Side-chain replacements in a minibinder against flagellar protein FliT

The binder covers a long, helical surface of the bacterial flagellar protein FliT, where greasy and aromatic side chains lie among charged ones. It is a minibinder of 74 residues with two helices, the first of which makes most of the contacts.

Target sequence: MASGAKLLALYDAILAISQQMREHAQADEWDALVDKELERRQLVAALRTELEIAPSPLNPAEQTQSETTIKAILSLDEETRKLAERWMGELGEKLGSIKTSRRLQNTYLAP

Starting binder sequence: MRFEEEEEEEEEEREERRFLRLLIILRRFRKMIDLTKFLLRLFISLAKEGGGGDGAEEEVQRLEARLARLERFQ

Here is the predicted structure of the unmutated complex.
């Protein structure tokens, strides 16, 4: 398979998983989201490897397509993040504990 | 008397398991942000190399501002 086609296929697979993650966040299915994030992490590792093996493999049309796909992935990630932040805030209020809220902040927002 | 102590211990164990599950989920969200930063840096690099089109400079500046916000968030 040509190196450019493999990169575009990886971007598309990451996009598909990112769409599933957003759907899980919308449905409050956080365990499923975690499972999908692990799958996505493997594809991102494969992407890193492909970029090291064949730097600059994309022609201009393929690069435009990759930028469109990456932009879509980033948009989905922003939406998923906002949903997760809202859920974490609601969870902290319902638990009513400064200790619990501090642990949530340290886990998610720690430097 | 012992039944009452066992009920309290069982409830505390359930609450601890719920809390630990929440911590695992939240730690995975931190990893999601790390991957987002990687993809964002990659996209900025590609936009700079693919270069030159109208709006490319504005998009790069917008993307860099987004990256800076994510870095301050963490």
């Amino acid at each position: 398979m040509a190196s450019g086609a493999k990169l575009l296929a990886l971007y598309d697979a990451i996009l598909a998983i990112s769409q599933q993650m957003r759907e899980h966040a919308q449905a409050d299915e956080w365990d499923a989201l975690v499972d999908k994030e692990l799958e996505r992490r493997q594809l991102v590792a494969a992407l890193r490897t492909e970029l090291e093996i064949a730097p600059s493999p994309l022609n201009p049309a393929e690069q435009t397509q990759s930028e469109t796909t990456i932009k879509a992935i980033l948009s989905l990630d922003e939406e998923t993040r906002k949903l997760a932040e809202r859920w974490m805030g609601e969870l902290g209020e319902k638990l009513g504990s400064i200790k619990t809220s501090r642990r949530l902040q340290n886990t998610y927002l720690a430097p | 008397m012992r039944f009452e102590e066992e009920e309290e211990e069982e409830e505390e164990e359930r609450e601890e398991r719920r809390f630990l599950r929440l911590l695992i989920i939240l730690r995975r969200f931190r990893k999601m942000i790390d991957l987002t930063k990687f993809l964002l840096r990659l996209f900025i690099s590609l936009a700079k190399e693919g270069g030159g089109g109208d709006g490319a400079e504005e998009e790069v500046q917008r993307l860099e501002a987004r990256l800076a916000r994510l870095e301050r968030f963490q």

All structures here are computed, as is every verdict on whether a change strengthens, weakens or maintains binding; nothing is measured. Each variant is made from the current lead, initially the starting design, and compared with it. Replacements are always in the binder.

1. Leucine 42 to tyrosine is paired with phenylalanine 73 to methionine. Leu42 rests against the target's Tyr11 and Leu51, and Phe73, in a loop at the binder's end, touches the target's Leu109. The variant scores about level with the starting design, which remains the lead. Its pose cannot be predicted reliably, so the tie says little about the fit of either new side chain.

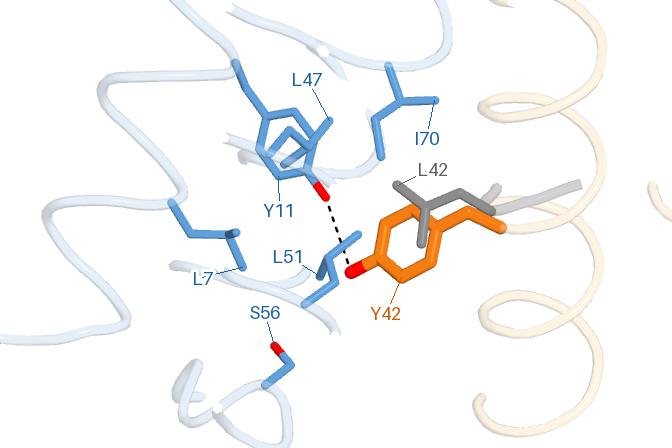
Leucine 42 to tyrosine near the target's Tyr11, Leu47, Leu51 and Ile70, with the old side chain gray, the new one orange and target residues blue. Each close-up shows one of several predicted models, with close polar atoms joined by dashes; the text follows the consensus of the predictions, so the two can differ.

2. The replacement is leucine 26 to methionine, where the leucine lies against the target's Met88 and Leu104. The score is essentially unchanged, and the lead stays. Met26 keeps Met88 but not Leu104, while the binder's Ile25 loses the target's Val34. A flexible hydrophobic side chain seems an adequate substitute here, with no advantage.

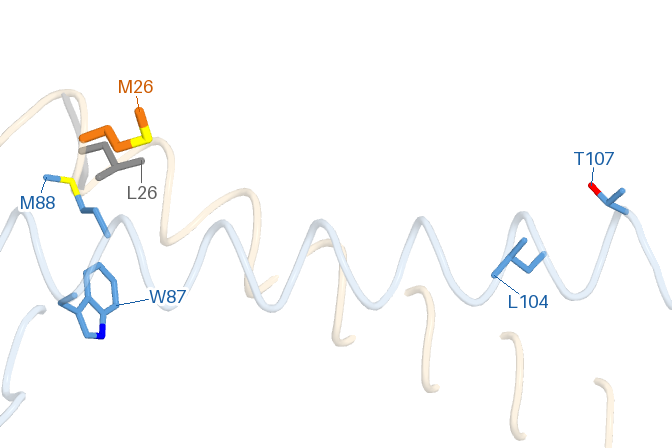
Leucine 26 to methionine beside the target's Trp87, Met88 and Leu104.

3. This variant combines phenylalanine 19 to asparagine with leucine 26 to lysine. Phe19 touches the target's Thr100 and Arg103, and Leu26 its Met88 and Leu104. By the score it is comparable to the lead and is not adopted. No dependable pose emerges, leaving open how these two polar side chains are accommodated.

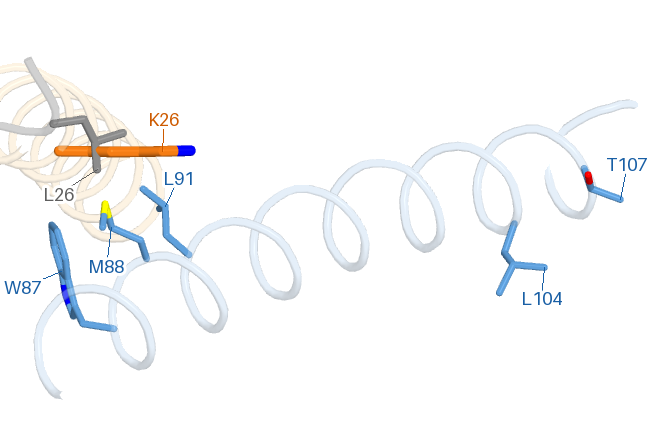
Leucine 26 to lysine near the target's Trp87, Met88, Leu91 and Leu104.

4. Phenylalanine 29 to serine comes with arginine 66 to glutamine. Phe29 sits among the target's Trp30, Leu33, Ala84, Trp87 and Tyr108. Arg66, on the second helix, lies against the target's Leu74, hydrogen-bonds to its backbone and forms a salt bridge with the target's Glu78. The variant is inferior by the score and is dropped. Its pose is uncertain, and the loss of the ring, the charge or both could be responsible.

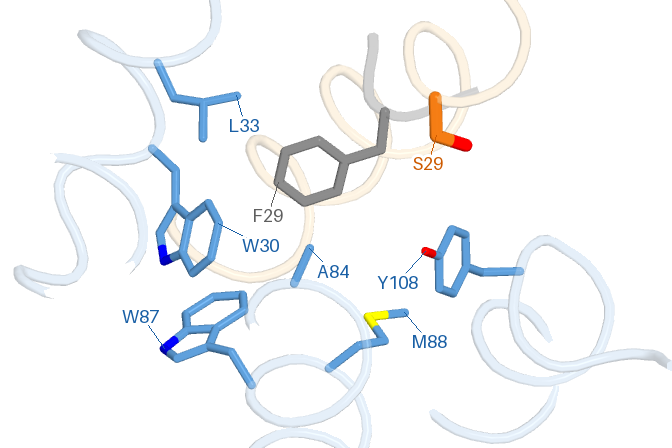
Phenylalanine 29 to serine among the target's Trp30, Leu33, Ala84, Trp87 and Tyr108.

5. Next are leucine 26 to tyrosine and phenylalanine 38 to glutamine. Leu26 contacts the target's Met88 and Leu104, while Phe38 covers its Val44 and Arg48. The score marks this pair as inferior, so the lead holds. With no trustworthy pose, a poor fit for the bulky tyrosine cannot be distinguished from the cost of removing the ring at 38.

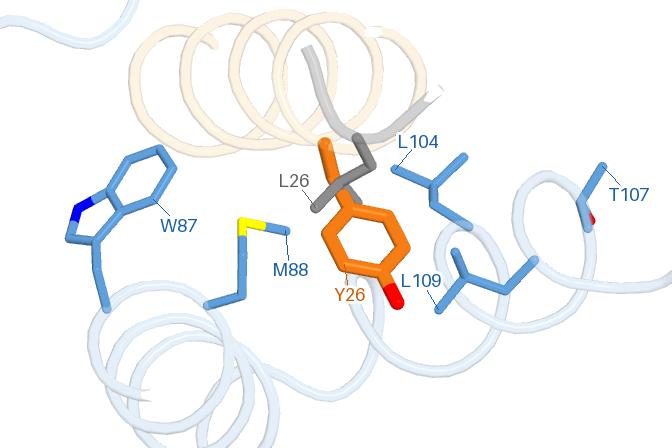
Leucine 26 to tyrosine near the target's Trp87, Met88, Leu104 and Leu109.

6. Phenylalanine 38 to glycine alone removes the side chain lying over the target's Val44 and Arg48. The result is inferior by the score and is set aside. Again the pose is unresolved. Glycine offers no packing surface and tends to weaken helices, but since glutamine here also belongs to an inferior variant, loss of the ring is a plausible shared cause.

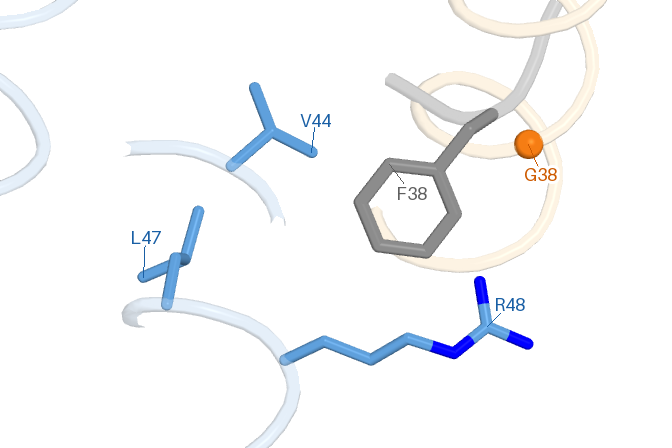
Phenylalanine 38 to glycine beside the target's Val44, Leu47 and Arg48.

7. Leucine 35 to glutamate is joined by phenylalanine 73 to tyrosine. Leu35 touches the target's Arg41 and Val44, and Phe73 its Leu109. Far superior by the score, this variant becomes the current lead. Glu35 keeps both of leucine's contacts and adds a salt bridge to the target's Arg40, despite the like charge of the target's Glu37 nearby. Tyr73 lies against the target's Arg81 and hydrogen-bonds to its Glu85. The binder's Phe29 also gains Arg81 while leaving the target's Trp30, Leu33 and Trp87. Both replacements plausibly give charged target residues a polar partner, but their contributions cannot be separated.

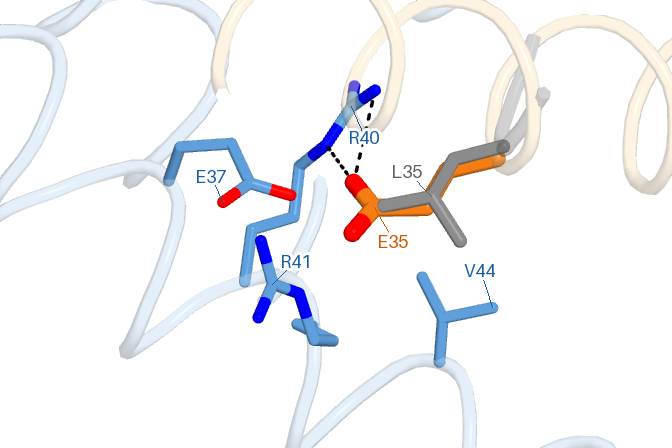
Leucine 35 to glutamate among the target's Glu37, Arg40, Arg41 and Val44.

8. In threonine 36 to lysine, the outgoing residue nestles against the target's Asp77 and hydrogen-bonds to it. The score finds the variant far inferior, and Thr36 is retained. The model gives no reliable pose. Although lysine could in principle pair with aspartate, it is probably too long for a spot that suits a compact side chain with a hydroxyl.

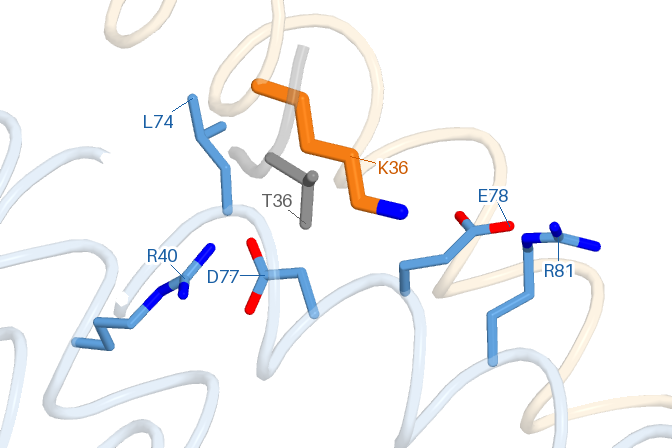
Threonine 36 to lysine near the target's Arg40, Leu74, Asp77 and Arg81.

9. The single replacement is methionine 32 to phenylalanine. Met32 touches the target's Met21 and Thr80, and its backbone hydrogen-bonds to the target's Arg40. This variant is superior by the score and takes over as lead. Phe32 preserves those interactions and also presses against the target's Arg40 and Asp77, while the binder's Tyr73 adds packing with the target's Glu85. The broad, rigid ring probably fills this space more completely than methionine does.

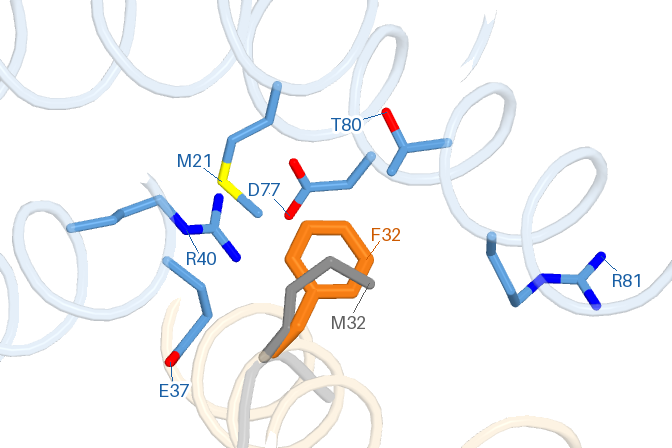
Methionine 32 to phenylalanine among the target's Met21, Arg40, Asp77 and Thr80.

10. Glutamate 35 to methionine accompanies phenylalanine 43 to valine. Glu35 contacts the target's Arg40, Arg41 and Val44, with a salt bridge to Arg40; Phe43 spans the target's Glu67, Ile70, Lys71 and Leu74. The lead stands, as the variant is inferior by the score. Met35 keeps only Val44, Val43 no longer reaches Leu74, and the backbone of the binder's Phe32 loses its bond to Arg40. Contacts gained elsewhere apparently fail to compensate for the missing charge, the smaller side chain or both.

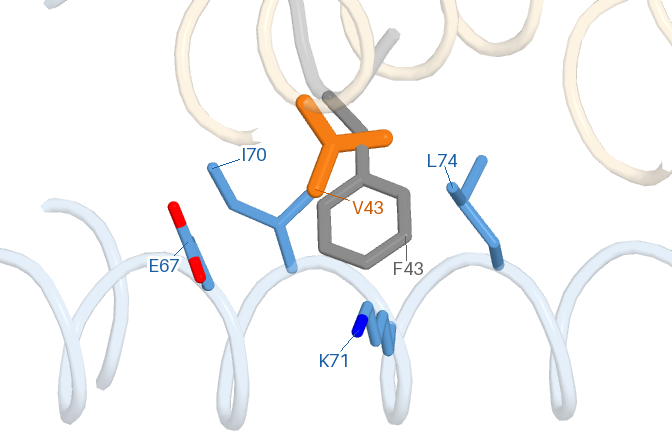
Phenylalanine 43 to valine beside the target's Glu67, Ile70, Lys71 and Leu74.

11. Glutamate 8 to asparagine and glutamate 15 to histidine alter the early part of the first helix, where neither residue holds a consistent contact with the target. The score barely moves, and neither is carried forward. The new side chains find no lasting partner either, which likely explains the tie.

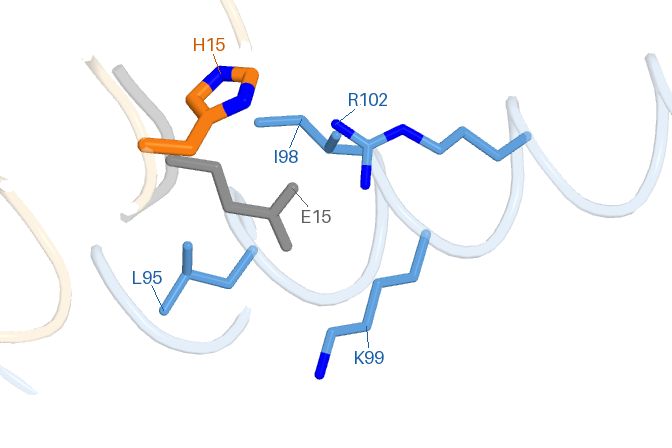
Glutamate 15 to histidine near the target's Leu95, Ile98, Lys99 and Arg102.

12. Phenylalanine 29 to aspartate replaces a ring that, in the current lead, lies against the target's Arg81, Ala84 and Met88. By the score the variant is far inferior, and it is discarded. The binder shifts position, and Asp29 forms a salt bridge with the target's Arg41. The binder's Ile25 loses the target's Trp87, and other contacts rearrange. Together with the variant containing serine here, this suggests that position 29 needs hydrophobic bulk, for which a new salt bridge is no substitute.

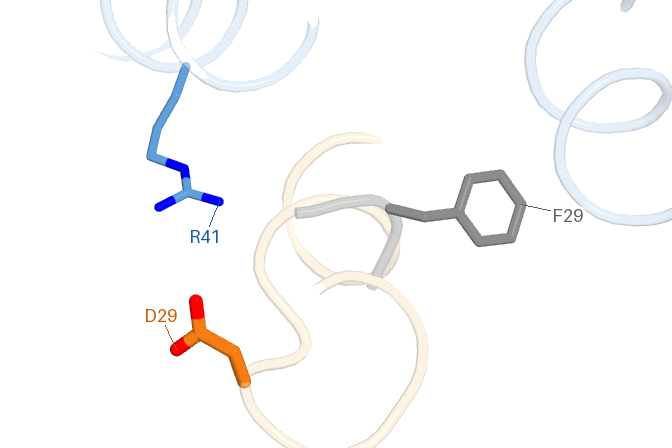
Phenylalanine 29 to aspartate with the target's Arg41, the old binder superimposed on the new pose.

13. Isoleucine 25 to methionine is combined with arginine 28 to phenylalanine. Ile25 touches the target's Val34 and Trp87; Arg28 also touches Val34 and sits near the like charge of the target's Arg41. The pair proves superior by the score, giving a new lead. Met25 reaches the target's Trp30, Trp87 and Met88, and Phe28 covers its Leu33, Val34 and Glu37. The binder's Arg18 and Ile24 pick up the target's Leu91 and Val34 respectively, although Phe32 loses its backbone bond. Fuller hydrophobic packing and relief of charge repulsion may both help; neither replacement is tested alone.

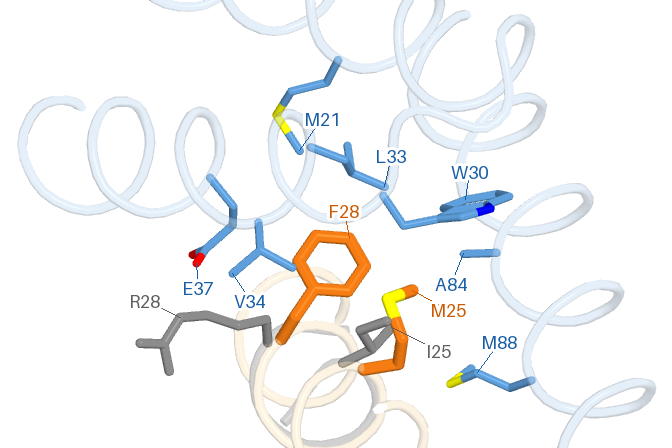
Arginine 28 to phenylalanine and isoleucine 25 to methionine near the target's Trp30, Leu33, Val34, Glu37 and Met88.

14. Arginine 18 to lysine comes with isoleucine 33 to methionine. Arg18 stretches along the target's Leu91, Lys94 and Leu95, and the binder's Ile33 touches the target's Arg81. This combination is inferior by the score and is not kept. Lys18 retains only Leu91. Met33 still meets Arg81, but the binder's Tyr73 no longer lies against it. Reduced packing at either site could outweigh the contacts gained elsewhere.

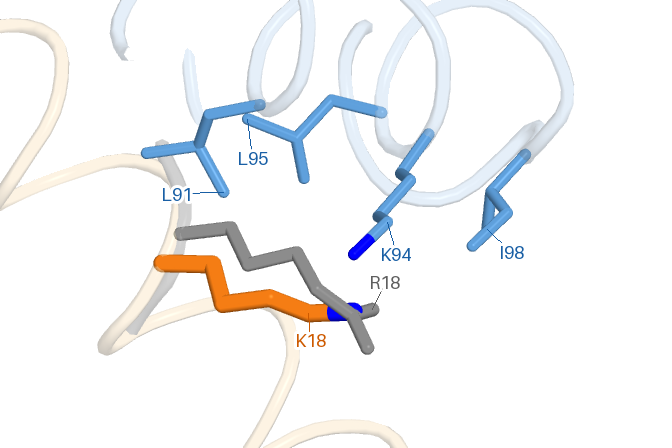
Arginine 18 to lysine beside the target's Leu91, Lys94, Leu95 and Ile98.

15. Methionine 1 to arginine and arginine 2 to leucine change the binder's amino terminus, which has no persistent contact with the target. The variant is about equal by the score, so the lead continues. The new residues also stay clear of the interface, and although the binder's Arg18 loses the target's Leu91, this has no evident cost.

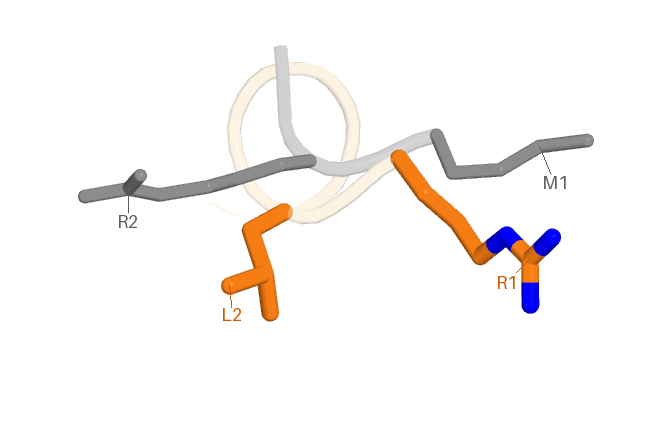
Methionine 1 to arginine and arginine 2 to leucine, with no target residue near enough to draw.

16. Arginine 18 to tyrosine revisits the side chain that runs along the target's Leu91, Lys94 and Leu95. The score shows no clear difference, and arginine stays. Tyr18 keeps all of these contacts and adds the target's Ile98. The position may need a broad side chain more than a positive charge, though the extra contact brings no predicted gain.

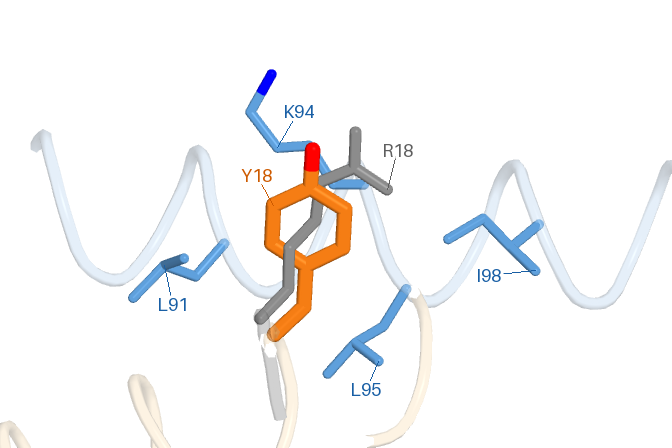
Arginine 18 to tyrosine beside the target's Leu91, Lys94, Leu95 and Ile98.

17. Alanine 56 to arginine lengthens a second-helix residue that has no regular contact with the target. The variant is on a par with the lead by the score and is not taken up. Arg56 forms a salt bridge with the target's Glu67, and the binder's Glu59 forms one with the target's Lys71. Such pairs may add little because water competes for their charges.

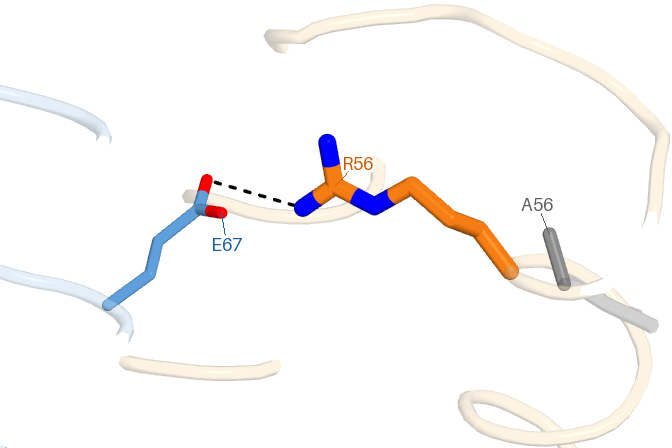
Alanine 56 to arginine with the target's Glu67.

The best design overall is variant 13. It carries isoleucine 25 to methionine, arginine 28 to phenylalanine, methionine 32 to phenylalanine, leucine 35 to glutamate and phenylalanine 73 to tyrosine. It is far superior to the starting design by the score, and its interface is predicted with confidence.

Final binder sequence: MRFEEEEEEEEEEREERRFLRLLIMLRFFRKFIDETKFLLRLFISLAKEGGGGDGAEEEVQRLEARLARLERYQ

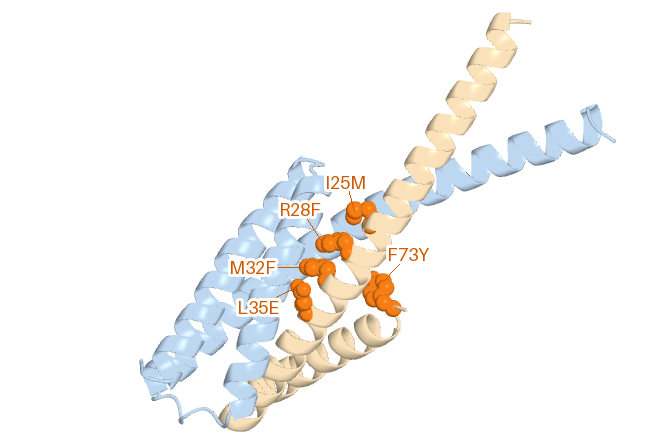
The whole final complex, with the target pale blue, the binder pale orange and side chains that differ from the start as orange spheres.

Against FliT, the predictions favor a helix bearing large hydrophobic side chains along one face. The binder's Met25 and Phe28 cover the target's patch around Trp30, Leu33, Val34 and Trp87. Phe29 lies against the target's Ala84 and Met88, and Phe32 fills the space by its Met21 and Thr80. Farther along, Phe38 covers the target's Val44 and Arg48, and Phe43 reaches its Ile70 and Leu74. The single replacements argue most directly for the rings at 29, 32 and 38.

The favored polar groups have specific partners: the binder's Thr36 with the target's Asp77, Glu35 with the target's Arg40, and Tyr73 with the target's Arg81 and Glu85, though the last two are supported only by paired replacements. Binder position 18 accepts arginine or tyrosine, and changes at the amino terminus make little difference. The predictions argue against small or polar residues at 29 and 38, against lysine at 36, and against assuming that an added salt bridge will strengthen binding, especially when it costs hydrophobic packing.